Biochemist: The surface our nanobody covers is mostly one face of a β-sheet, where greasy and aromatic side chains sit among acidic ones and a lysine, with an acidic loop at the edge. It belongs to a cupin 2 conserved barrel domain-containing protein from Caudoviricetes, the tailed phages. Here are the two chains we start from.
Target sequence: MDIGNLGFKQEIVDDIIYREFEPTMDEDQLYWHKDAANRLIYVIEGEGWKLQMDNEIPFTLTENCEYFIQKETFHRLHLGKSKLILKIQEF
Starting nanobody: QVQLVESGGGLVQPRGSLRLSCAASGFTSSNYISSWYRQAPGKEREMVSTISSDGEYTNYSDSVKGRFTISRDNAKNTVYLHMNSLKPEDTAVYYCNAIYKRDNPWGQGTQVTVSS

This is the structural model for those sequences.
Amino acid sequence: MDIGNLGFKQEIVDDIIYREFEPTMDEDQLYWHKDAANRLIYVIEGEGWKLQMDNEIPFTLTENCEYFIQKETFHRLHLGKSKLILKIQEF
Amino acid sequence: QVQLVESGGGLVQPRGSLRLSCAASGFTSSNYISSWYRQAPGKEREMVSTISSDGEYTNYSDSVKGRFTISRDNAKNTVYLHMNSLKPEDTAVYYCNAIYKRDNPWGQGTQVTVSS
């Protein structure tokens, strides 16, 4: 499913959320938000993107690495240099 | 040519226990997220449990929480589901899945039957 006004493309297959961000997207669309579910995020592709958790400095997302985002915790992405492709599993 | 193979299913009496195994082959590292799903006849496949690549984060559906435990042995690239206090409603085909690079392999499934 594409969520066109959120600045990324999204598709769900077998309970895995695929998200794709373009490096040319409007950075204002990468706003602070929180989610009701915990997330395990696996980076398929991406260069220069960072994740920032509430009250922390941003850290670089590395290809083929996974990251945990605790539910109800504010976070945002910082724009990178390439397309960012994520696999996300909520629980 | 990554593959996942489930094993350990069978017929068990209520309140019994089983351990399912999900052996990964063709993986060049243990850096993958793994999950167990199950599907009962006539029902949609549902997630049972998930474990992170280092085992630090685990999750369970409400229906199995407190009865099932997910674990992994990264030296063997194998993920386990320890099922205790089994109920007839746990009867299903159990599938394992992995999130690994660009691949999301699924196993063929193993049948678990809890007799009434």

Structural biologist: Residue numbers simply count along each chain, not by an antibody scheme. And a caution: the structures and the binding effects alike are computed, plausible perhaps, but never measured.

Biochemist: Round 1 takes isoleucine 33 to leucine and tyrosine 57 to tryptophan. In the template, Ile33 in CDR1 packs on the target's Leu40, Tyr42 and Glu66, while Tyr57 in CDR2 packs on its Phe68. How does the pair fare?

Structural biologist: It is strongly disfavored by the calculation, so the template stays. The model finds no reliable placement, which leaves no new contacts to read. Both replacements are still greasy, so shape may be what matters, though the two edits can't be separated.

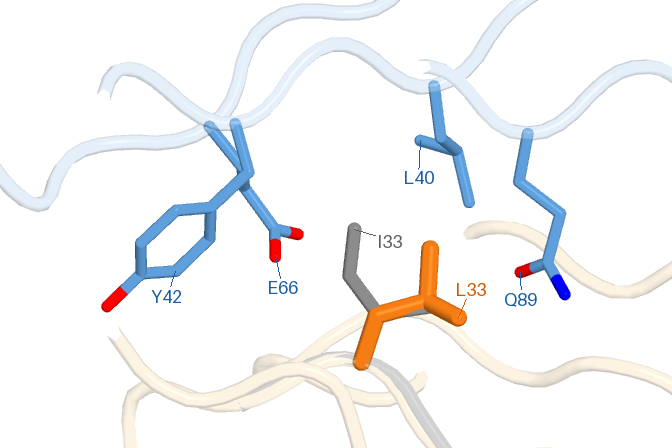
Isoleucine 33 to leucine, laid onto the earlier design's pose, near Leu40, Tyr42, Glu66 and Gln89 (old side chain gray, new one orange, target blue). These views use one predicted model apiece and draw its polar contacts as dashes; the description keeps to bonds found in a majority of the models.

Biochemist: Round 2 works within CDR2: tyrosine 57 to serine and threonine 58 to isoleucine. Tyr57 has its Phe68 contact, and Thr58 only grazes the target's Phe91. What does the model say?

Structural biologist: This version is far less likely to bind, by the model, and the template is kept. Again the pose is too uncertain to interpret. Serine has no ring to lay against Phe68, a likely cost, but the isoleucine could also contribute.

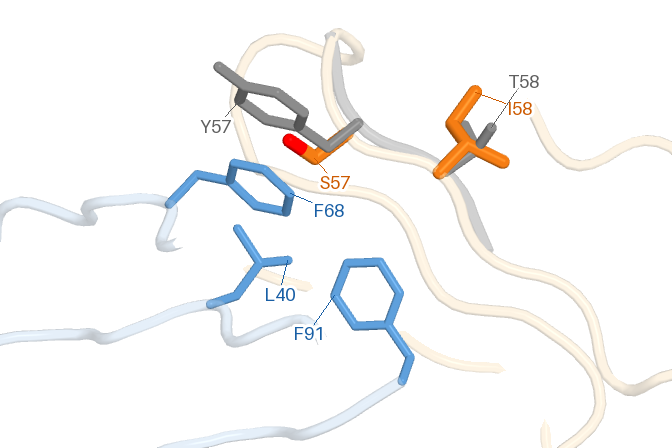
Tyrosine 57 to serine and threonine 58 to isoleucine, laid onto the earlier design's pose, near Leu40, Phe68 and Phe91.

Biochemist: Round 3 has threonine 50 to asparagine and aspartate 54 to glutamate, both in CDR2. Thr50 lightly touches the target's Leu40 and Gln89. Asp54 sits near Glu66, acid beside acid. Does either matter?

Structural biologist: Together they are predicted to be neutral, and the template is unchanged. Asn50 now hydrogen-bonds to Gln89 and packs on Phe91. Elsewhere, though, Asn31 loses its hydrogen bond to the backbone of Asn64, Ser52 its packing on Leu40, and Asp103 a backbone hydrogen bond to Lys87. Gains and losses may roughly cancel.

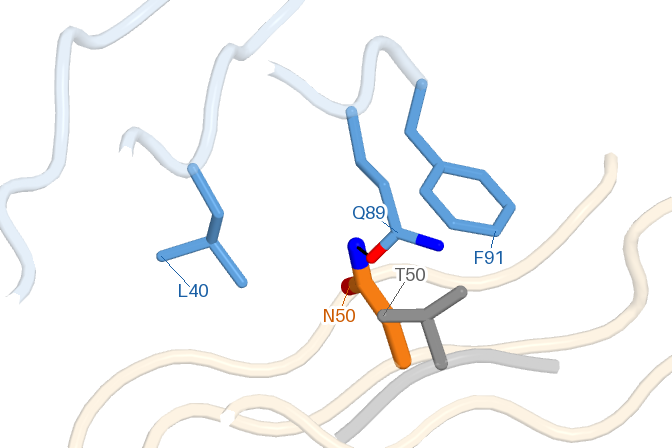
Threonine 50 to asparagine, near Leu40, Gln89 and Phe91.

Biochemist: In round 4 there are three edits: serine 52 to alanine in CDR2, with arginine 102 to tyrosine and asparagine 104 to arginine in CDR3. Ser52 packs on Leu40. Arg102 packs on Ile44 and forms a salt bridge with Glu45. Asn104 hydrogen-bonds to Tyr18 and Lys87 and packs on that lysine.

Structural biologist: The triple edit underperforms badly in silico, and we keep the template. No trustworthy pose emerges. Tyrosine carries no charge to pair with Glu45, which probably hurts, but any of the three could be to blame.

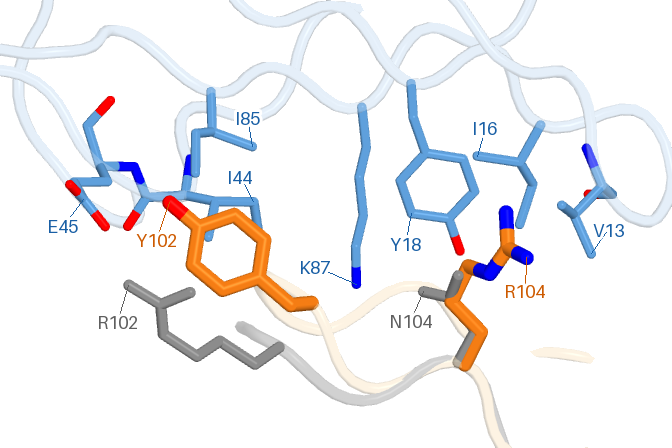
Arginine 102 to tyrosine and asparagine 104 to arginine, laid onto the earlier design's pose, near Val13, Ile16, Tyr18, Ile44, Glu45, Ile85 and Lys87.

Biochemist: Round 5 swaps greasy for greasy: isoleucine 33 to phenylalanine and isoleucine 99 to leucine. Ile99, in CDR3, packs on Ile16, Tyr42, Lys87 and Gln89; Ile33 has the contacts we described. Is that tolerated?

Structural biologist: The swap is predicted to be strongly deleterious, and the template holds. The model can't place the variant with confidence. As in round 1, greasiness alone doesn't seem to be enough; the fit of the side chain may count too.

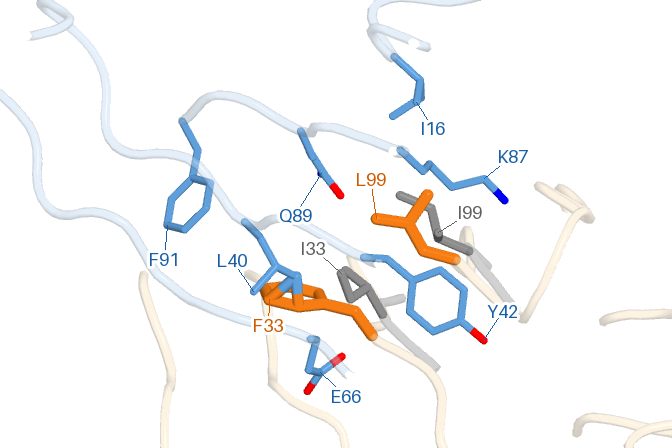
Isoleucine 33 to phenylalanine and isoleucine 99 to leucine, near Ile16, Leu40, Tyr42, Glu66, Lys87, Gln89 and Phe91.

Biochemist: Round 6 trims both sides of the site, with isoleucine 33 to valine and tyrosine 57 to serine. The old contacts are Leu40, Tyr42 and Glu66 for the first, and Phe68 for the second.

Structural biologist: By the model, this one is much less likely to bind, so nothing carries forward. The contacts can't be read here either. Both new side chains are smaller, so lost packing is a fair guess, with no way to divide it between them.

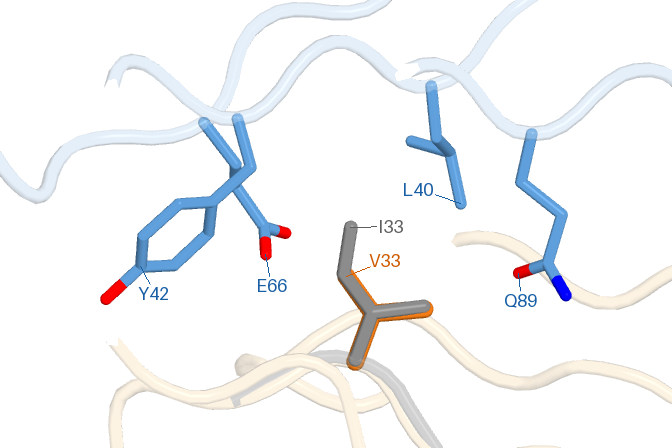
Isoleucine 33 to valine, laid onto the earlier design's pose, near Leu40, Tyr42, Glu66 and Gln89.

Biochemist: Round 7 has isoleucine 33 to arginine, threonine 50 to tyrosine and asparagine 104 to leucine. Arg33 would sit near Glu66, Thr50 has only its light touches on Leu40 and Gln89, and Asn104 hydrogen-bonds to Tyr18 and Lys87. Would the opposite charge help?

Structural biologist: The trio is predicted to impair binding severely, and the template stands. With no dependable pose, we can't say whether Arg33 ever meets Glu66. A charged side chain among Leu40 and Tyr42 is a plausible problem, but the round doesn't isolate it.

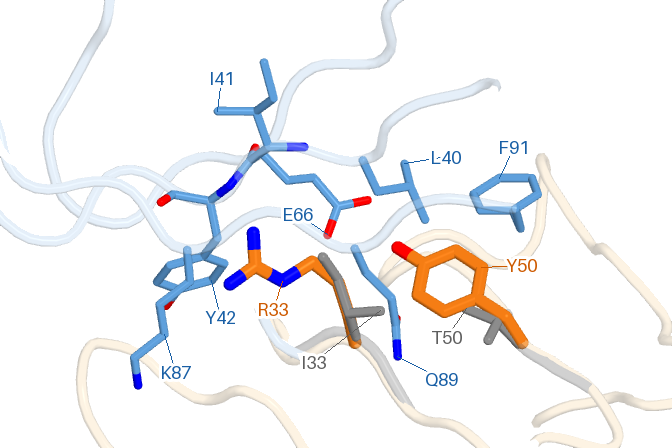
Isoleucine 33 to arginine and threonine 50 to tyrosine, laid onto the earlier design's pose, near Leu40, Ile41, Tyr42, Glu66, Lys87, Gln89 and Phe91.

Biochemist: Round 8 stays in CDR2: threonine 50 to asparagine again, serine 53 to aspartate and asparagine 59 to tyrosine. Ser53 hydrogen-bonds to Glu66 through both its backbone and its side chain, and Asn59 packs on Phe91.

Structural biologist: That combination is heavily disfavored by the calculation; the template remains. The predicted placement is unreliable. Asparagine 50 was harmless in round 3's company, so suspicion shifts to the other two, perhaps because both are bulkier than what they replace.

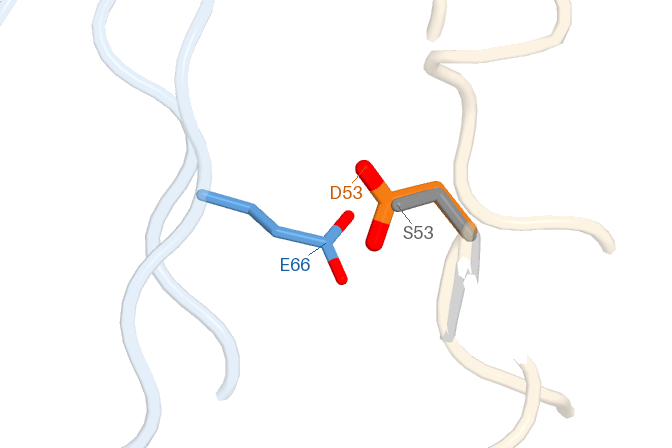
Serine 53 to aspartate, laid onto the earlier design's pose, near Glu66.

Biochemist: Round 9 is all CDR3: asparagine 97 to alanine, tyrosine 100 to phenylalanine and lysine 101 to arginine. Asn97 brushes Ile16 and Tyr100 brushes Tyr42. Lys101 packs on Asn64, and its backbone hydrogen-bonds to Tyr42 and Lys87.

Structural biologist: The prediction is neutral, and the template isn't replaced. Arg101 keeps all of those contacts, Phe100 still grazes Tyr42, and Ala97 loses its slight touch. The result fits how little the interface changes.

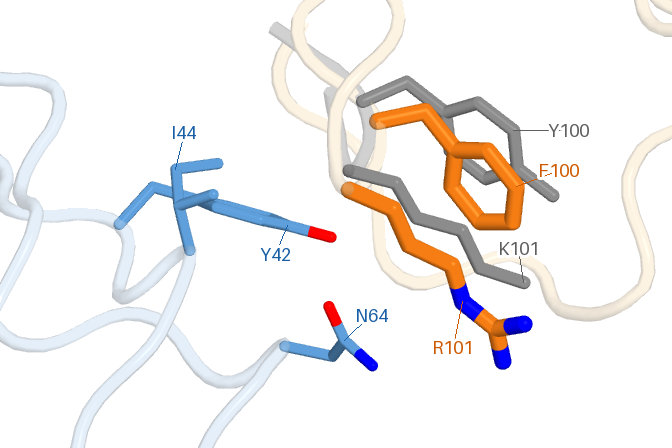
Lysine 101 to arginine and tyrosine 100 to phenylalanine, near Tyr42, Ile44 and Asn64.

Biochemist: In round 10, tyrosine 32 goes to phenylalanine, serine 53 to glutamate and tyrosine 100 to arginine. Tyr32 in CDR1 just reaches Glu66, Ser53 has its paired hydrogen bonds there, and Tyr100 has its light touch on Tyr42.

Structural biologist: It is far less likely to bind, by the model, and we go on from the same template. No clear pose is available. Glutamate is a much longer side chain than serine beside Glu66, which may crowd that spot, though Arg100 is a suspect as well.

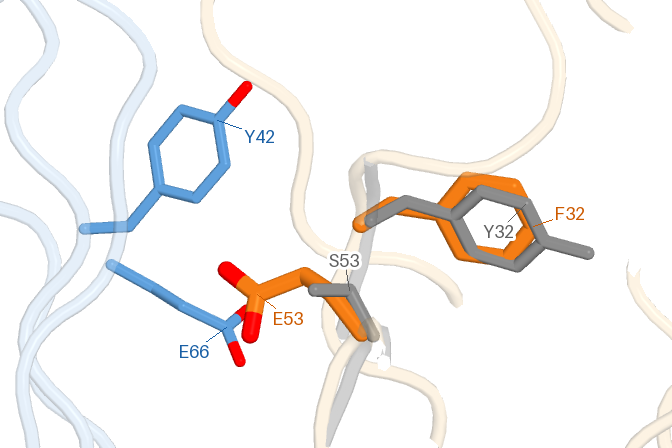
Serine 53 to glutamate and tyrosine 32 to phenylalanine, laid onto the earlier design's pose, near Tyr42 and Glu66.

Biochemist: Round 11 changes CDR1 twice, asparagine 31 to glutamine and isoleucine 33 to aspartate. Asn31's backbone hydrogen-bonds to Tyr42, and its side chain to the backbone of Asn64. Ile33 does its usual packing.

Structural biologist: The double edit is predicted to be highly deleterious, so the template is untouched. The model offers no firm placement. Aspartate gives up greasy contact with Leu40 and Tyr42, a likely penalty, but glutamine 31 isn't cleared.

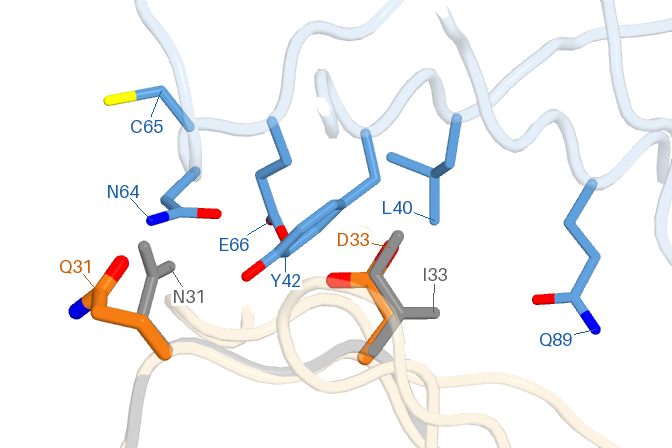
Isoleucine 33 to aspartate and asparagine 31 to glutamine, laid onto the earlier design's pose, near Leu40, Tyr42, Asn64, Cys65, Glu66 and Gln89.

Biochemist: Round 12 has serine 52 to alanine and arginine 102 to phenylalanine. So Ser52's packing on Leu40 and Arg102's salt bridge with Glu45 are both in play.

Structural biologist: In silico it underperforms by a wide margin, and the template survives. The new contacts can't be trusted. Phenylalanine, like tyrosine in round 4, can't replace the charge facing Glu45, though alanine 52 was present both times.

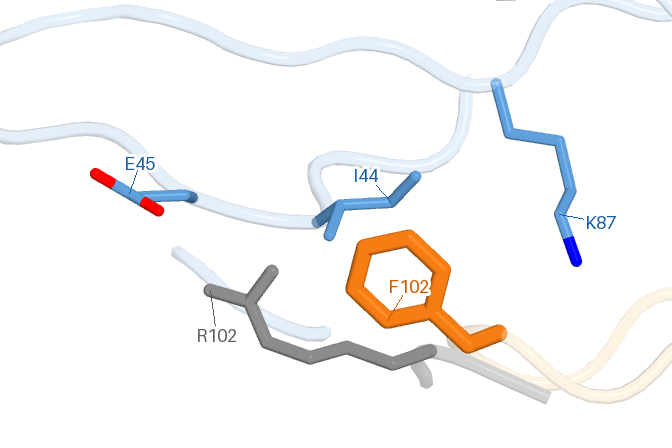
Arginine 102 to phenylalanine, near Ile44, Glu45 and Lys87.

Biochemist: Round 13 pairs isoleucine 33 to lysine with tyrosine 100 to arginine. Ile33 packs on Leu40, Tyr42 and Glu66, and Tyr100 only brushes Tyr42.

Structural biologist: The calculation strongly disfavors them, and the template stays put. No settled pose appears. Lysine puts a charge where a greasy side chain was packing, which probably outweighs any attraction to Glu66.

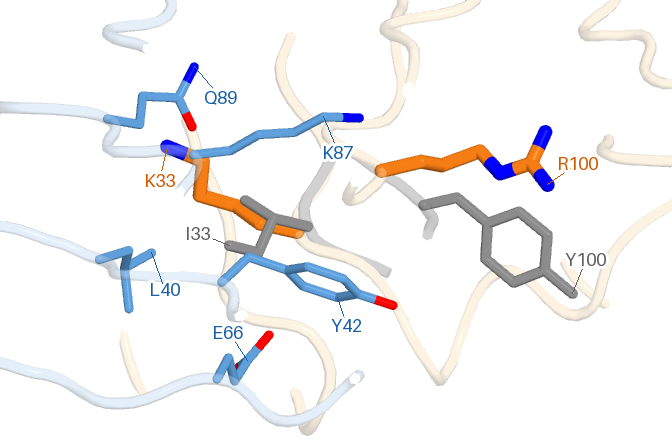
Isoleucine 33 to lysine and tyrosine 100 to arginine, laid onto the earlier design's pose, near Leu40, Tyr42, Glu66, Lys87 and Gln89.

Biochemist: Round 14 has threonine 50 to methionine, serine 52 to threonine and arginine 102 to glutamine. The old residues touch Leu40 and Gln89 lightly, pack on Leu40, and pair with Glu45, respectively.

Structural biologist: Binding is predicted to be greatly impaired, and the template is retained. The pose is again unresolved. Glutamine is polar but uncharged, so the salt bridge with Glu45 would be gone; the other two edits may add to the damage.

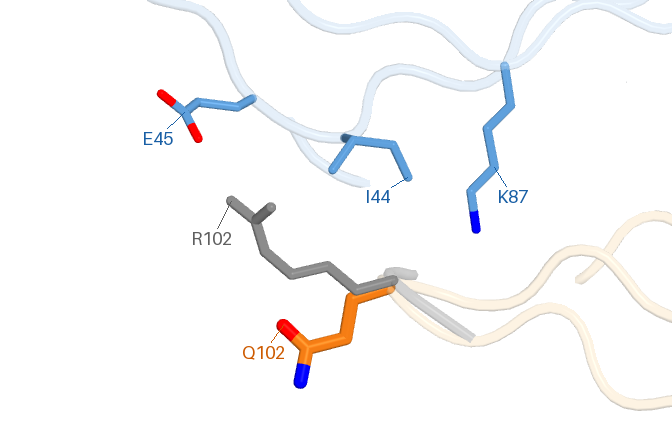
Arginine 102 to glutamine, laid onto the earlier design's pose, near Ile44, Glu45 and Lys87.

Biochemist: Round 15 is in CDR2: threonine 50 to serine, glycine 55 to serine and glutamate 56 to arginine. Thr50 has its light touches on Leu40 and Gln89; the other two have no steady contact with the target.

Structural biologist: This set outperforms the template in silico and becomes the new one. Ser50 hydrogen-bonds to Gln89 and packs on Phe91, but Asn50 did the same in a neutral round. Ser55 and Arg56 still touch nothing steadily. Trading an acid for a base near an acidic target may help at a distance, but the contacts don't prove it.

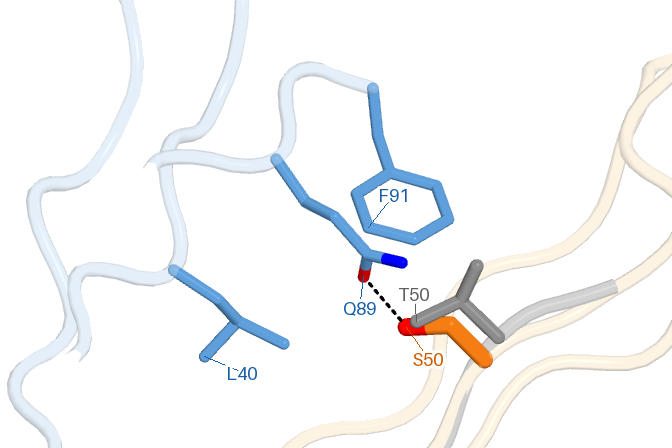
Threonine 50 to serine, near Leu40, Gln89 and Phe91.

Biochemist: On that template, round 16 has threonine 58 to isoleucine and asparagine 104 to isoleucine. Thr58 now has no steady contact. Asn104 packs on Ile16 and Lys87 and hydrogen-bonds to Tyr18 and Lys87.

Structural biologist: The pair is predicted to improve binding, and both edits carry forward. Ile104 keeps the packing but loses the hydrogen bonds. Lys101 and Asp103 also lose backbone hydrogen bonds to Lys87, and Lys101 its packing on Asn64. The contacts don't explain the gain.

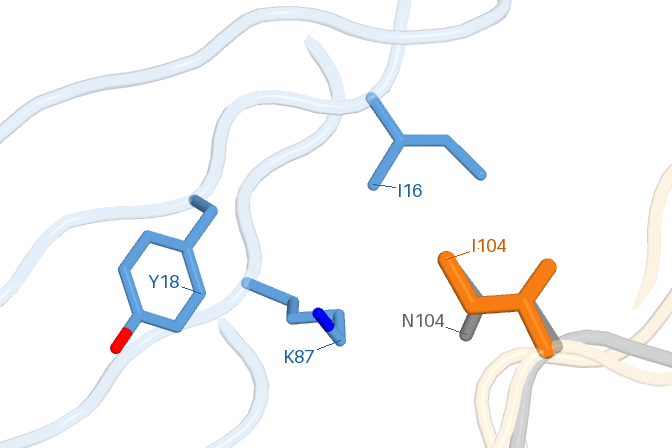
Asparagine 104 to isoleucine, near Ile16, Tyr18 and Lys87.

Biochemist: Round 17 takes serine 34 to alanine in CDR1 and serine 50 to phenylalanine in CDR2. Ser34 has no steady target contact, and Ser50 in this template merely grazes Gln89.

Structural biologist: These edits are favored by the calculation and join the template. Phe50 packs on Leu40, Gln89 and Phe91. Tyr57 gains packing on Phe91, and Asn31 a hydrogen bond to the backbone of Asn64, while Ile104 lets go of Ile16. A large aromatic ring on a greasy patch is the likely benefit, though alanine 34 came with it.

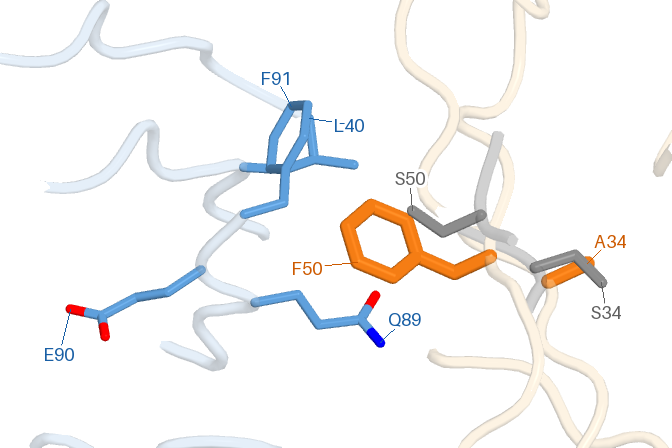
Serine 50 to phenylalanine and serine 34 to alanine, near Leu40, Gln89, Glu90 and Phe91.

Biochemist: Round 18 has serine 53 to lysine and asparagine 59 to valine. Ser53 holds Glu66 with its backbone and side chain, and Asn59 packs on Phe91. Could lysine do better beside an acid?

Structural biologist: The model makes it much less likely to bind, so the template from round 17 stays. There is no confident placement to inspect. Lysine, like aspartate and glutamate before it, is far bigger than serine, so room may matter more than charge, with valine 59 a possible accomplice.

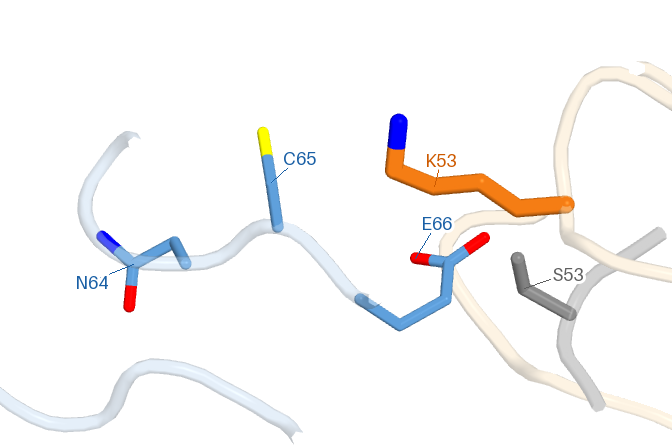
Serine 53 to lysine, near Asn64, Cys65 and Glu66.

Biochemist: So which design comes out on top?

Structural biologist: The round 17 design, predicted to be far better than the start, with a confidently modelled interface.
Best design: QVQLVESGGGLVQPRGSLRLSCAASGFTSSNYIASWYRQAPGKEREMVSFISSDSRYINYSDSVKGRFTISRDNAKNTVYLHMNSLKPEDTAVYYCNAIYKRDIPWGQGTQVTVSS

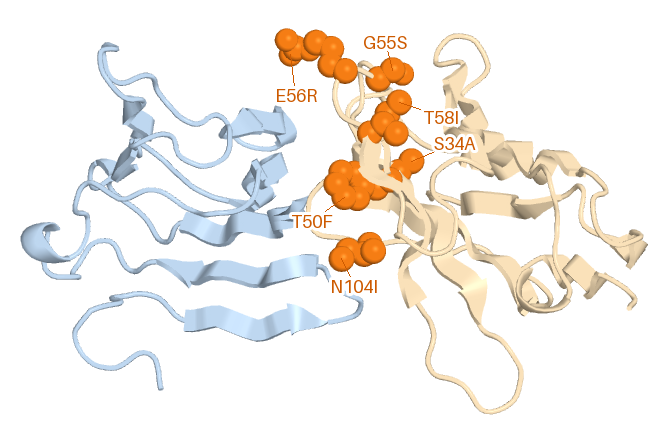
The whole final complex, target pale blue and binder pale orange, with the side chains that differ from the start as orange spheres.

Biochemist: What does this target want from a binder, then?

Structural biologist: The predictions favor a greasy center with polar and charged contacts around it. Keep isoleucine at 33: leucine, valine, phenylalanine, arginine, lysine and aspartate all fail there, though always alongside other edits. Keep Ile99 too, on thinner evidence. At 50, a phenylalanine over Leu40 and Phe91 looks best, and Tyr57 should keep its ring on Phe68.

Biochemist: And the polar positions?

Structural biologist: Arg102 should stay positive for Glu45, since every uncharged substitute fails in company. Ser53 should stay small beside Glu66. Ser52 is less certain, because it only ever changed together with Arg102. Position 101 accepts lysine or arginine, and 104 accepts isoleucine, although arginine and leucine appear there in failed mixtures. Arginine 56 belongs to a favored set, but its own share is unknown. Above all, avoid charge at 33, bulk at 53 and the loss of charge at 102.